# Editing a helical minibinder against acyl-CoA thioesterase I

The target was acyl-CoA thioesterase I from Pseudomonadota.

Target sequence: MLVAAWQPAQAADAARTLLVVGDSLSAGFGLEPGQGWVALLQDRLEARGYGYRVVNASTSGDTTTGGLGRLPRALKLHQPAIVIIELGGNDGLRATPVALIRDNLAAMTRMAQDAGARVILAGLQMPPNYGERYTASFAAIYPAVAKTTGAAVIGFFMKDVALDPAMMQADGIHPNAAGQSRLLDNAWPVIEREIRALSGKR

Starting binder sequence: QSLRDLLRQLRRKVIFFAIEIDSLFRILYRLLEEYREMRDNGDDDEDLDLAAREIRAIVEIIYQNFVDFLRRIAAIFRRMREALR

In silico complex, binder last:
Amino acid sequence: MLVAAWQPAQAADAARTLLVVGDSLSAGFGLEPGQGWVALLQDRLEARGYGYRVVNASTSGDTTTGGLGRLPRALKLHQPAIVIIELGGNDGLRATPVALIRDNLAAMTRMAQDAGARVILAGLQMPPNYGERYTASFAAIYPAVAKTTGAAVIGFFMKDVALDPAMMQADGIHPNAAGQSRLLDNAWPVIEREIRALSGKR
Amino acid sequence: QSLRDLLRQLRRKVIFFAIEIDSLFRILYRLLEEYREMRDNGDDDEDLDLAAREIRAIVEIIYQNFVDFLRRIAAIFRRMREALR
Repeated sequence: MLVAAWQPAQAADAARTLLVVGDSLSAGFGLEPGQGWVALLQDRLEARGYGYRVVNASTSGDTTTGGLGRLPRALKLHQPAIVIIELGGNDGLRATPVALIRDNLAAMTRMAQDAGARVILAGLQMPPNYGERYTASFAAIYPAVAKTTGAAVIGFFMKDVALDPAMMQADGIHPNAAGQSRLLDNAWPVIEREIRALSGKR
Repeated sequence: QSLRDLLRQLRRKVIFFAIEIDSLFRILYRLLEEYREMRDNGDDDEDLDLAAREIRAIVEIIYQNFVDFLRRIAAIFRRMREALR
């Protein structure tokens, strides 16, 4: 009877997990459920026939320090095959020293890799009004961590979103619903490449 | 920049902050309840340490959000005072 009425998927068919650890950009601040880019990612994975379940562990206001504190438990609970780290924006808005941001992202990356996951870093940039030195140093964090850890990187996650008022909420900080599909398009080539790399390994 | 525009900015910031901070407190309370249950169930010290680390991270996020909010509204009030000169 139990088998005929309800049987959850057996462990052998468990979908691989893609974990997103981000801030308000990934938590969907100001959006209706299902509008955020992470929800759209789940939809696209299904439409493309990839067997991934997306877990969104993003928290509005999070920093690389906060993410570093939350990541160990998320890795244990979800055992992800892929981790997307979308953090550093709030660190930058606070003018956090670049070395600390870089070291935290590298630590999170290595922690996720040690747990068996492939890592994707969502590259972020600061607005020009933070000064040329800080802005350049900040943008350089993501490729530098990728180089030292082997993580993949989305070069500029908010490309064609951050400076387009039609894609932004009234606060000028958070993308609106229209911006979400563009965030996904910016991330998708890297995400799909990593998924295919895992499939090619069996 | 008109006083009316500054007052509208201020109100918007307060509303967005209230929504965001309420969400963070809900997360914190859920984690605290989960931690208590783990202790009552005799979970491993390692699992309790991971949960405590997550709680401390959320508390720090809450603290930084308050700091950022106060800084931003102070800037708006400064502009309002200058607009009244």

All structures and binding outcomes described here were computed, not measured.

## Trial 1: Ala57 to Tyr and Arg71 to Ser

In the binder's second helix, Ala57 lay against target Gly66, Gly69 and Arg70, while Arg71 had no steady partner. Placed in the starting design, the edits seemed strongly unfavorable to predicted binding and were dropped. No reliable binding pose emerged. Tyrosine may have been too bulky so near the target's backbone, although its effect was not isolated.

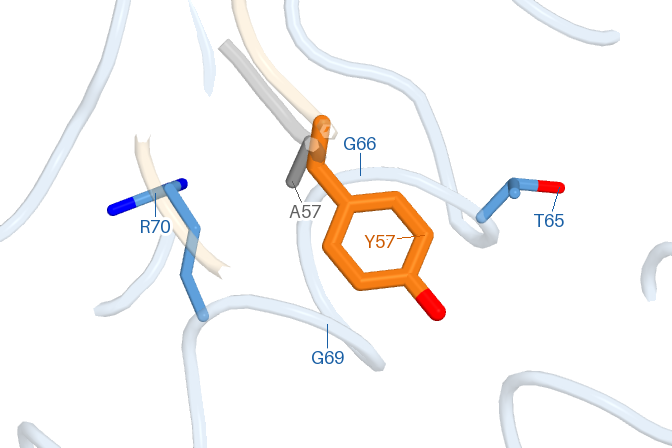
Ala57 to Tyr, with the old side chain gray, the new one orange, and target Thr65, Gly66, Gly69 and Arg70 blue. These views use one predicted model apiece and draw its polar contacts as dashes; the text follows the consensus of the predictions, so the two can differ.

## Trial 2: Arg72 to Gln

Binder Arg72, in the second helix, grazed target Leu93 and Ile173. Judged against the starting design, the edit's predicted effect was about neutral, and it was not kept. Glutamine made no steady contact, suggesting that the arginine had contributed little.

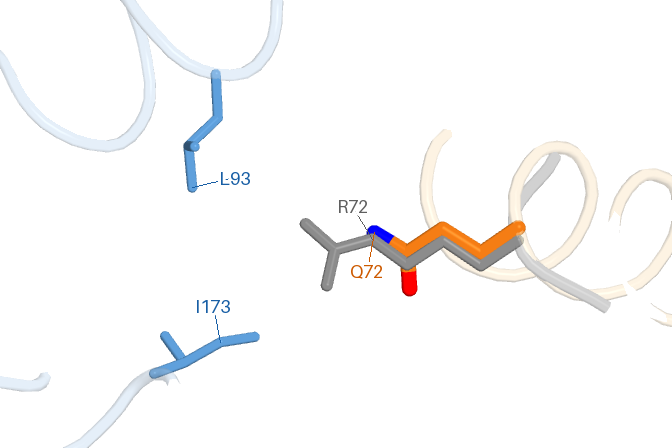
Arg72 to Gln, with target Leu93 and Ile173.

## Trial 3: Glu20 to Met

Binder Glu20, in the first helix, rested on target Ser60 and hydrogen-bonded to the backbone of target Gly61. The variant was predicted to associate far more readily than the starting design and became the best design so far. Methionine lay against both residues without the hydrogen bond. It probably covered this loop without the cost of stripping water from a charged group.

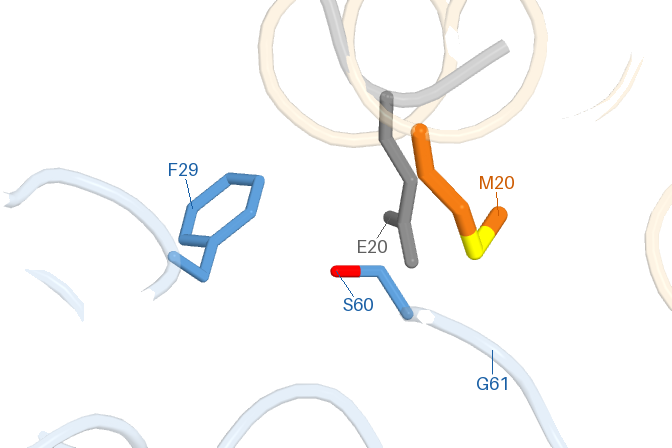
Glu20 to Met, with target Phe29, Ser60 and Gly61.

## Trial 4: Leu50 to Lys and Arg53 to His

In the binder's second helix, Leu50 touched target Arg73 and Lys76, while Arg53 met target Pro72 and hydrogen-bonded to the target's Leu68 backbone. The edits appeared to compromise predicted binding severely and were discarded. The variant could not be placed reliably. Lysine may have been repelled by its positive neighbors, and histidine may have been too short for the hydrogen bond.

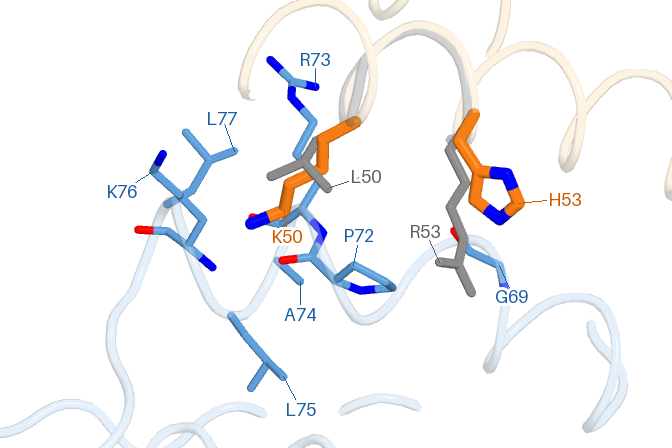
Leu50 to Lys and Arg53 to His, overlaid on the earlier pose near target Gly69, Pro72, Arg73 and Lys76.

## Trial 5: Leu24 to Ser and Glu54 to Asp

Leu24, in the binder's first helix, contacted target Thr59. Glu54, in its second, lay against target Arg70 and Arg73, forming a salt bridge with the latter. In the best design so far, the edits seemed highly unfavorable to modelled binding and were rejected. The pose was uncertain, but either shorter side chain could have fallen short of its partners.

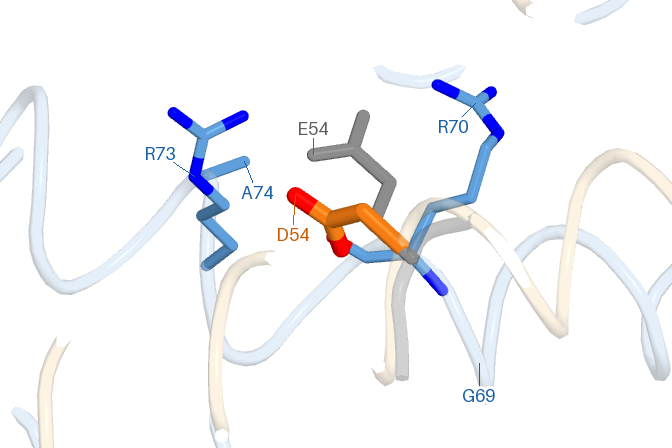
Glu54 to Asp, overlaid on the earlier pose near target Arg70 and Arg73.

## Trial 6: Ile19 to Lys and Asn65 to Leu

Ile19, in the binder's first helix, touched target Phe29. Asn65, in its second, hydrogen-bonded to the target's Arg94 and Gly61 backbone. The predicted effect on binding was a large reduction, so neither edit was kept. Lysine still reached Phe29, but leucine, whose side chain cannot hydrogen-bond, only brushed Arg94. Binder Arg53 also lost its hold on target Leu68 and Pro72. The missing hydrogen bonds were a plausible cause, as was the new charge at a nonpolar contact.

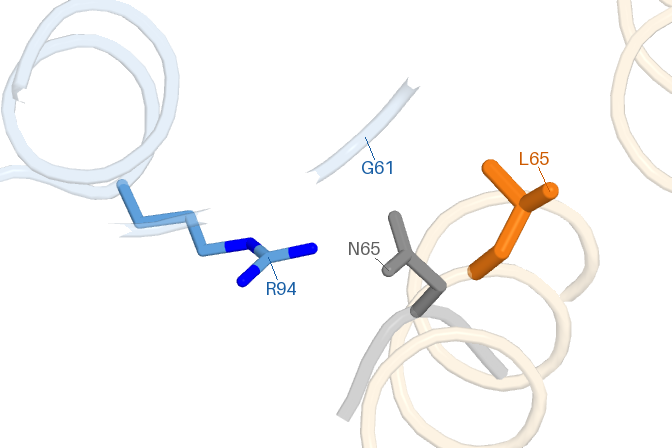
Asn65 to Leu, with target Gly61 and Arg94.

## Trial 7: Ala57 to Ile

Binder Ala57 now sat against target Gly69. The variant was expected to associate less readily than the best design so far and was set aside. Isoleucine reached target Gly66, Gly69 and Arg70, but the binder lost contacts from Met20 to target Gly61 and from Ile27 to target Thr59, along with Arg53's hydrogen bond. The branched side chain probably nudged the binder out of position.

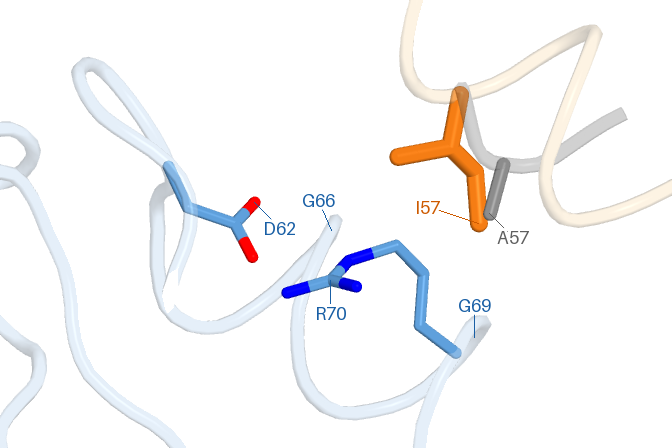
Ala57 to Ile, with target Asp62, Gly66, Gly69 and Arg70.

## Trial 8: Ser23 to Asp and Ala57 to Leu

Binder Ser23, in the first helix, skimmed target Ser60, and binder Ala57 met target Gly69. In the predictions, the edits appeared to weaken binding greatly, and both were dropped. Aspartate only grazed target Phe29, while leucine stayed on Gly69. The same contacts were lost as in trial 7, again suggesting crowding, although aspartate may have contributed.

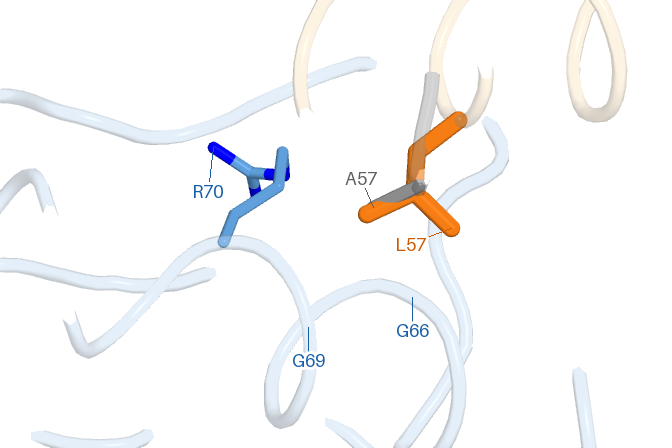
Ala57 to Leu, with target Gly66, Gly69 and Arg70.

## Trial 9: Leu50 to Ala and Glu54 to Gln

Binder Leu50 rested on target Arg73 and Lys76, while binder Glu54 touched target Arg70 and paired with Arg73. The edits seemed very unfavorable to computed binding and were not retained. No dependable pose was found. Alanine offered less nonpolar surface and glutamine no negative charge, so either could have loosened the grip on this basic patch.

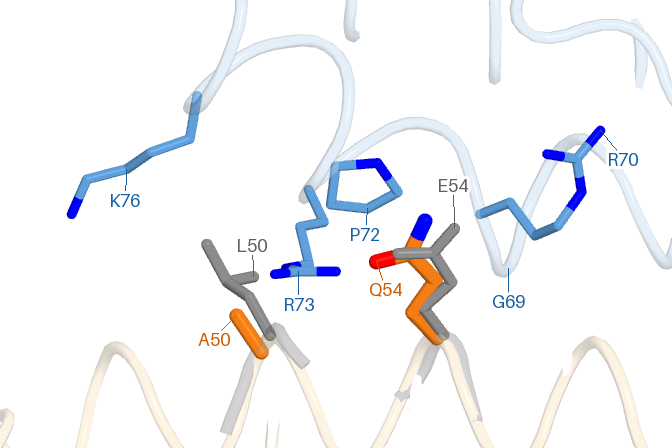
Leu50 to Ala and Glu54 to Gln, overlaid on the earlier pose near target Arg70, Arg73 and Lys76.

## Trial 10: Phe16 to Lys and Glu34 to Asp

In the binder's first helix, Phe16 contacted target Phe29, and Glu34 formed a salt bridge with target Arg73. Against the best design so far, the predicted effect was a steep reduction in binding, and the edits were discarded. The binder adopted a different pose, with lysine lacking a steady partner and aspartate pairing with target Arg94. Losing either original anchor might have permitted the shift.

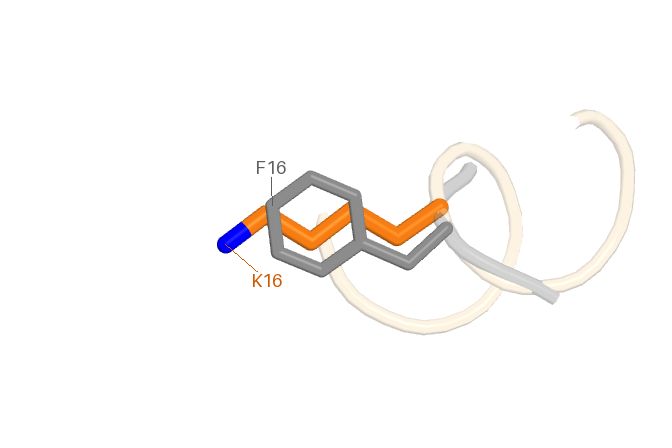
Phe16 to Lys, with the old binder overlaid on the new pose and no target residue near enough to draw.

## Trial 11: Ala57 to Met

This edit changed only binder Ala57, opposite target Gly69. The variant was predicted to associate far less readily than the best design so far, so alanine stayed. Methionine touched target Thr65 and Gly69, while binder Arg53 lost its contacts with target Leu68 and Pro72. Even a flexible side chain was apparently too large here.

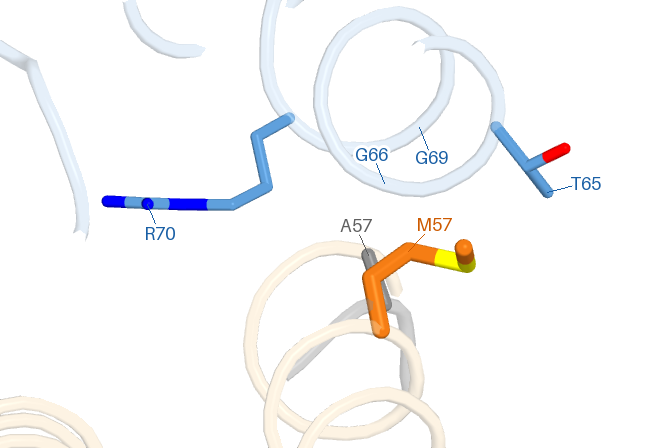
Ala57 to Met, with target Thr65, Gly66, Gly69 and Arg70.

## Trial 12: Ser23 to Glu and Gln64 to Gly

Binder Ser23 lightly touched target Ser60, and Gln64, in the binder's second helix, grazed target Arg94. The edits appeared to boost predicted binding, and this variant became the best design so far. Glutamate hydrogen-bonded to Ser60, while glycine remained in marginal contact with Arg94. Glutamate's reach offered a likely explanation, since the shorter aspartate in trial 8 made no such bond, but neither edit was tested alone.

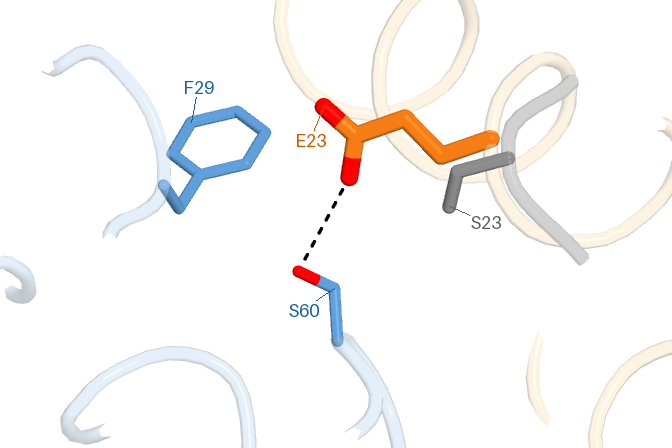
Ser23 to Glu, with target Phe29 and Ser60.

## Trial 13: Asp40 to Arg and Ala57 to Ile

Binder Asp40, in the first helix, had no lasting target contact, and binder Ala57 still met target Gly69. The pair seemed strongly unfavorable to predicted binding and was rejected. Arginine found no steady partner, and isoleucine again spanned target Gly66, Gly69 and Arg70. Despite gains elsewhere, the binder lost contacts from Phe16 to target His174 and from Leu50 to target Lys76, plus Arg53's bond to target Leu68. Crowding was again plausible, though an effect of the charge reversal could not be excluded.

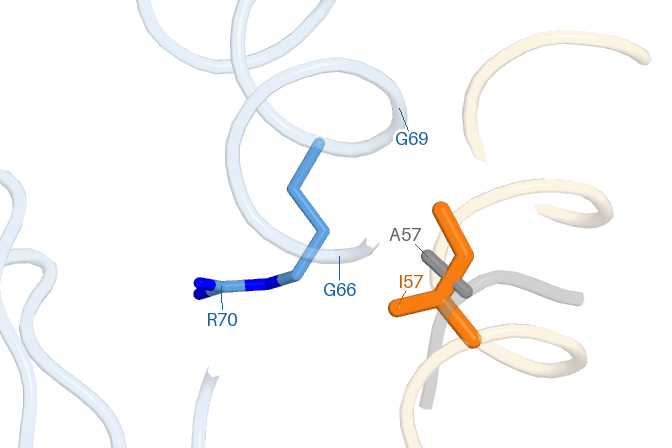
Ala57 to Ile, with target Gly66, Gly69 and Arg70.

## Trial 14: Glu54 to Asp and Ala57 to Ile

Binder Glu54 engaged target Arg70 and Arg73, a helical turn from binder Ala57 on target Gly69. The computed effect on binding was a large reduction, and neither edit was kept. Aspartate preserved the salt bridge to Arg73, while isoleucine made the same contacts as in trial 13, and the same losses followed. This pointed to bulk at position 57 without clearing the shorter acid.

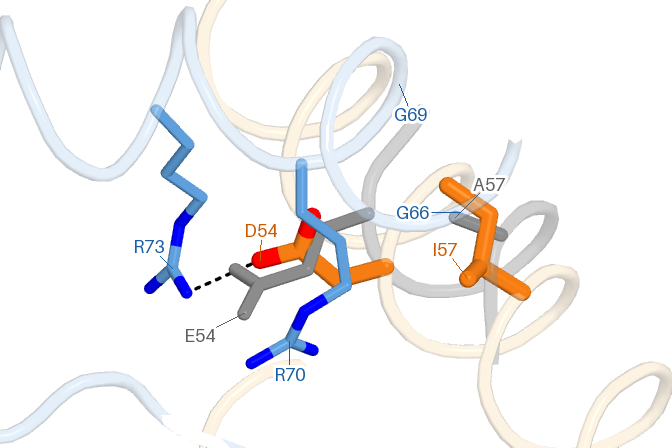
Glu54 to Asp and Ala57 to Ile, with target Gly66, Gly69, Arg70 and Arg73.

## Trial 15: Ile61 to Arg

Binder Ile61, in the second helix, nestled against target Asp62 and Gly66. The variant was predicted to associate much less readily than the best design so far and was dropped. No trustworthy pose emerged. Although arginine might have paired with Asp62, it was probably too long and polar for this site.

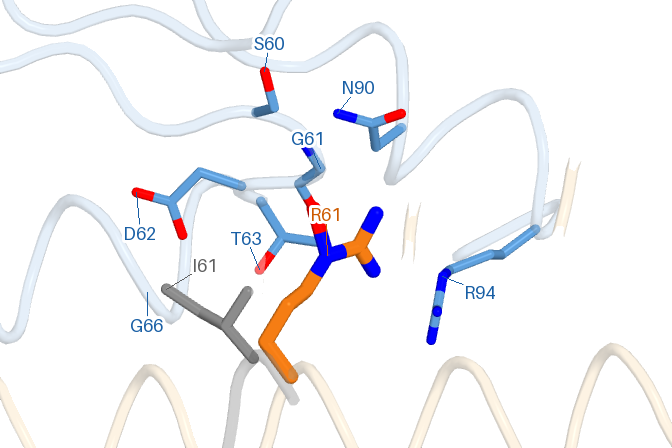
Ile61 to Arg, with target Gly61, Asp62, Gly66 and Arg94.

## The final design

The overall best design carried Glu20 to Met, Ser23 to Glu and Gln64 to Gly, and was predicted to bind far better than the start, with a confidently modelled interface.

Final sequence: QSLRDLLRQLRRKVIFFAIMIDELFRILYRLLEEYREMRDNGDDDEDLDLAAREIRAIVEIIYGNFVDFLRRIAAIFRRMREALR

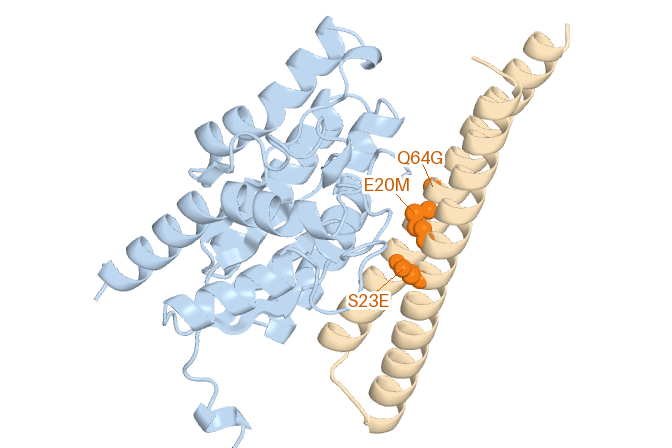
The final complex, with the target pale blue, the binder pale orange and the side chains that differ from the start as orange spheres.

## What this target wants from a binder

On the binder's first helix, the predictions favored nonpolar Met20 over glutamate against target Ser60 and Gly61, the only gain traced to a single edit. They also favored hydrogen-bonding Glu23, tested only together with Gly64. Hydrophobic Phe16 and Ile19 covered target Phe29.

Along the target's basic helix, the favored binder placed acidic Glu34 and Glu54 at target Arg73, Glu46 and Asp47 at target Lys76, and nonpolar Leu50 against both. Binder Arg53 and Asn65 hydrogen-bonded to the target's backbone. Support for these positions came from modelled contacts and, for some, paired edits.

Single edits supported a small alanine at binder position 57 and nonpolar isoleucine over arginine at 61. Above all, the predictions argued against bulk at 57: every variant with a larger residue there fared worse, even when that residue touched more of the target.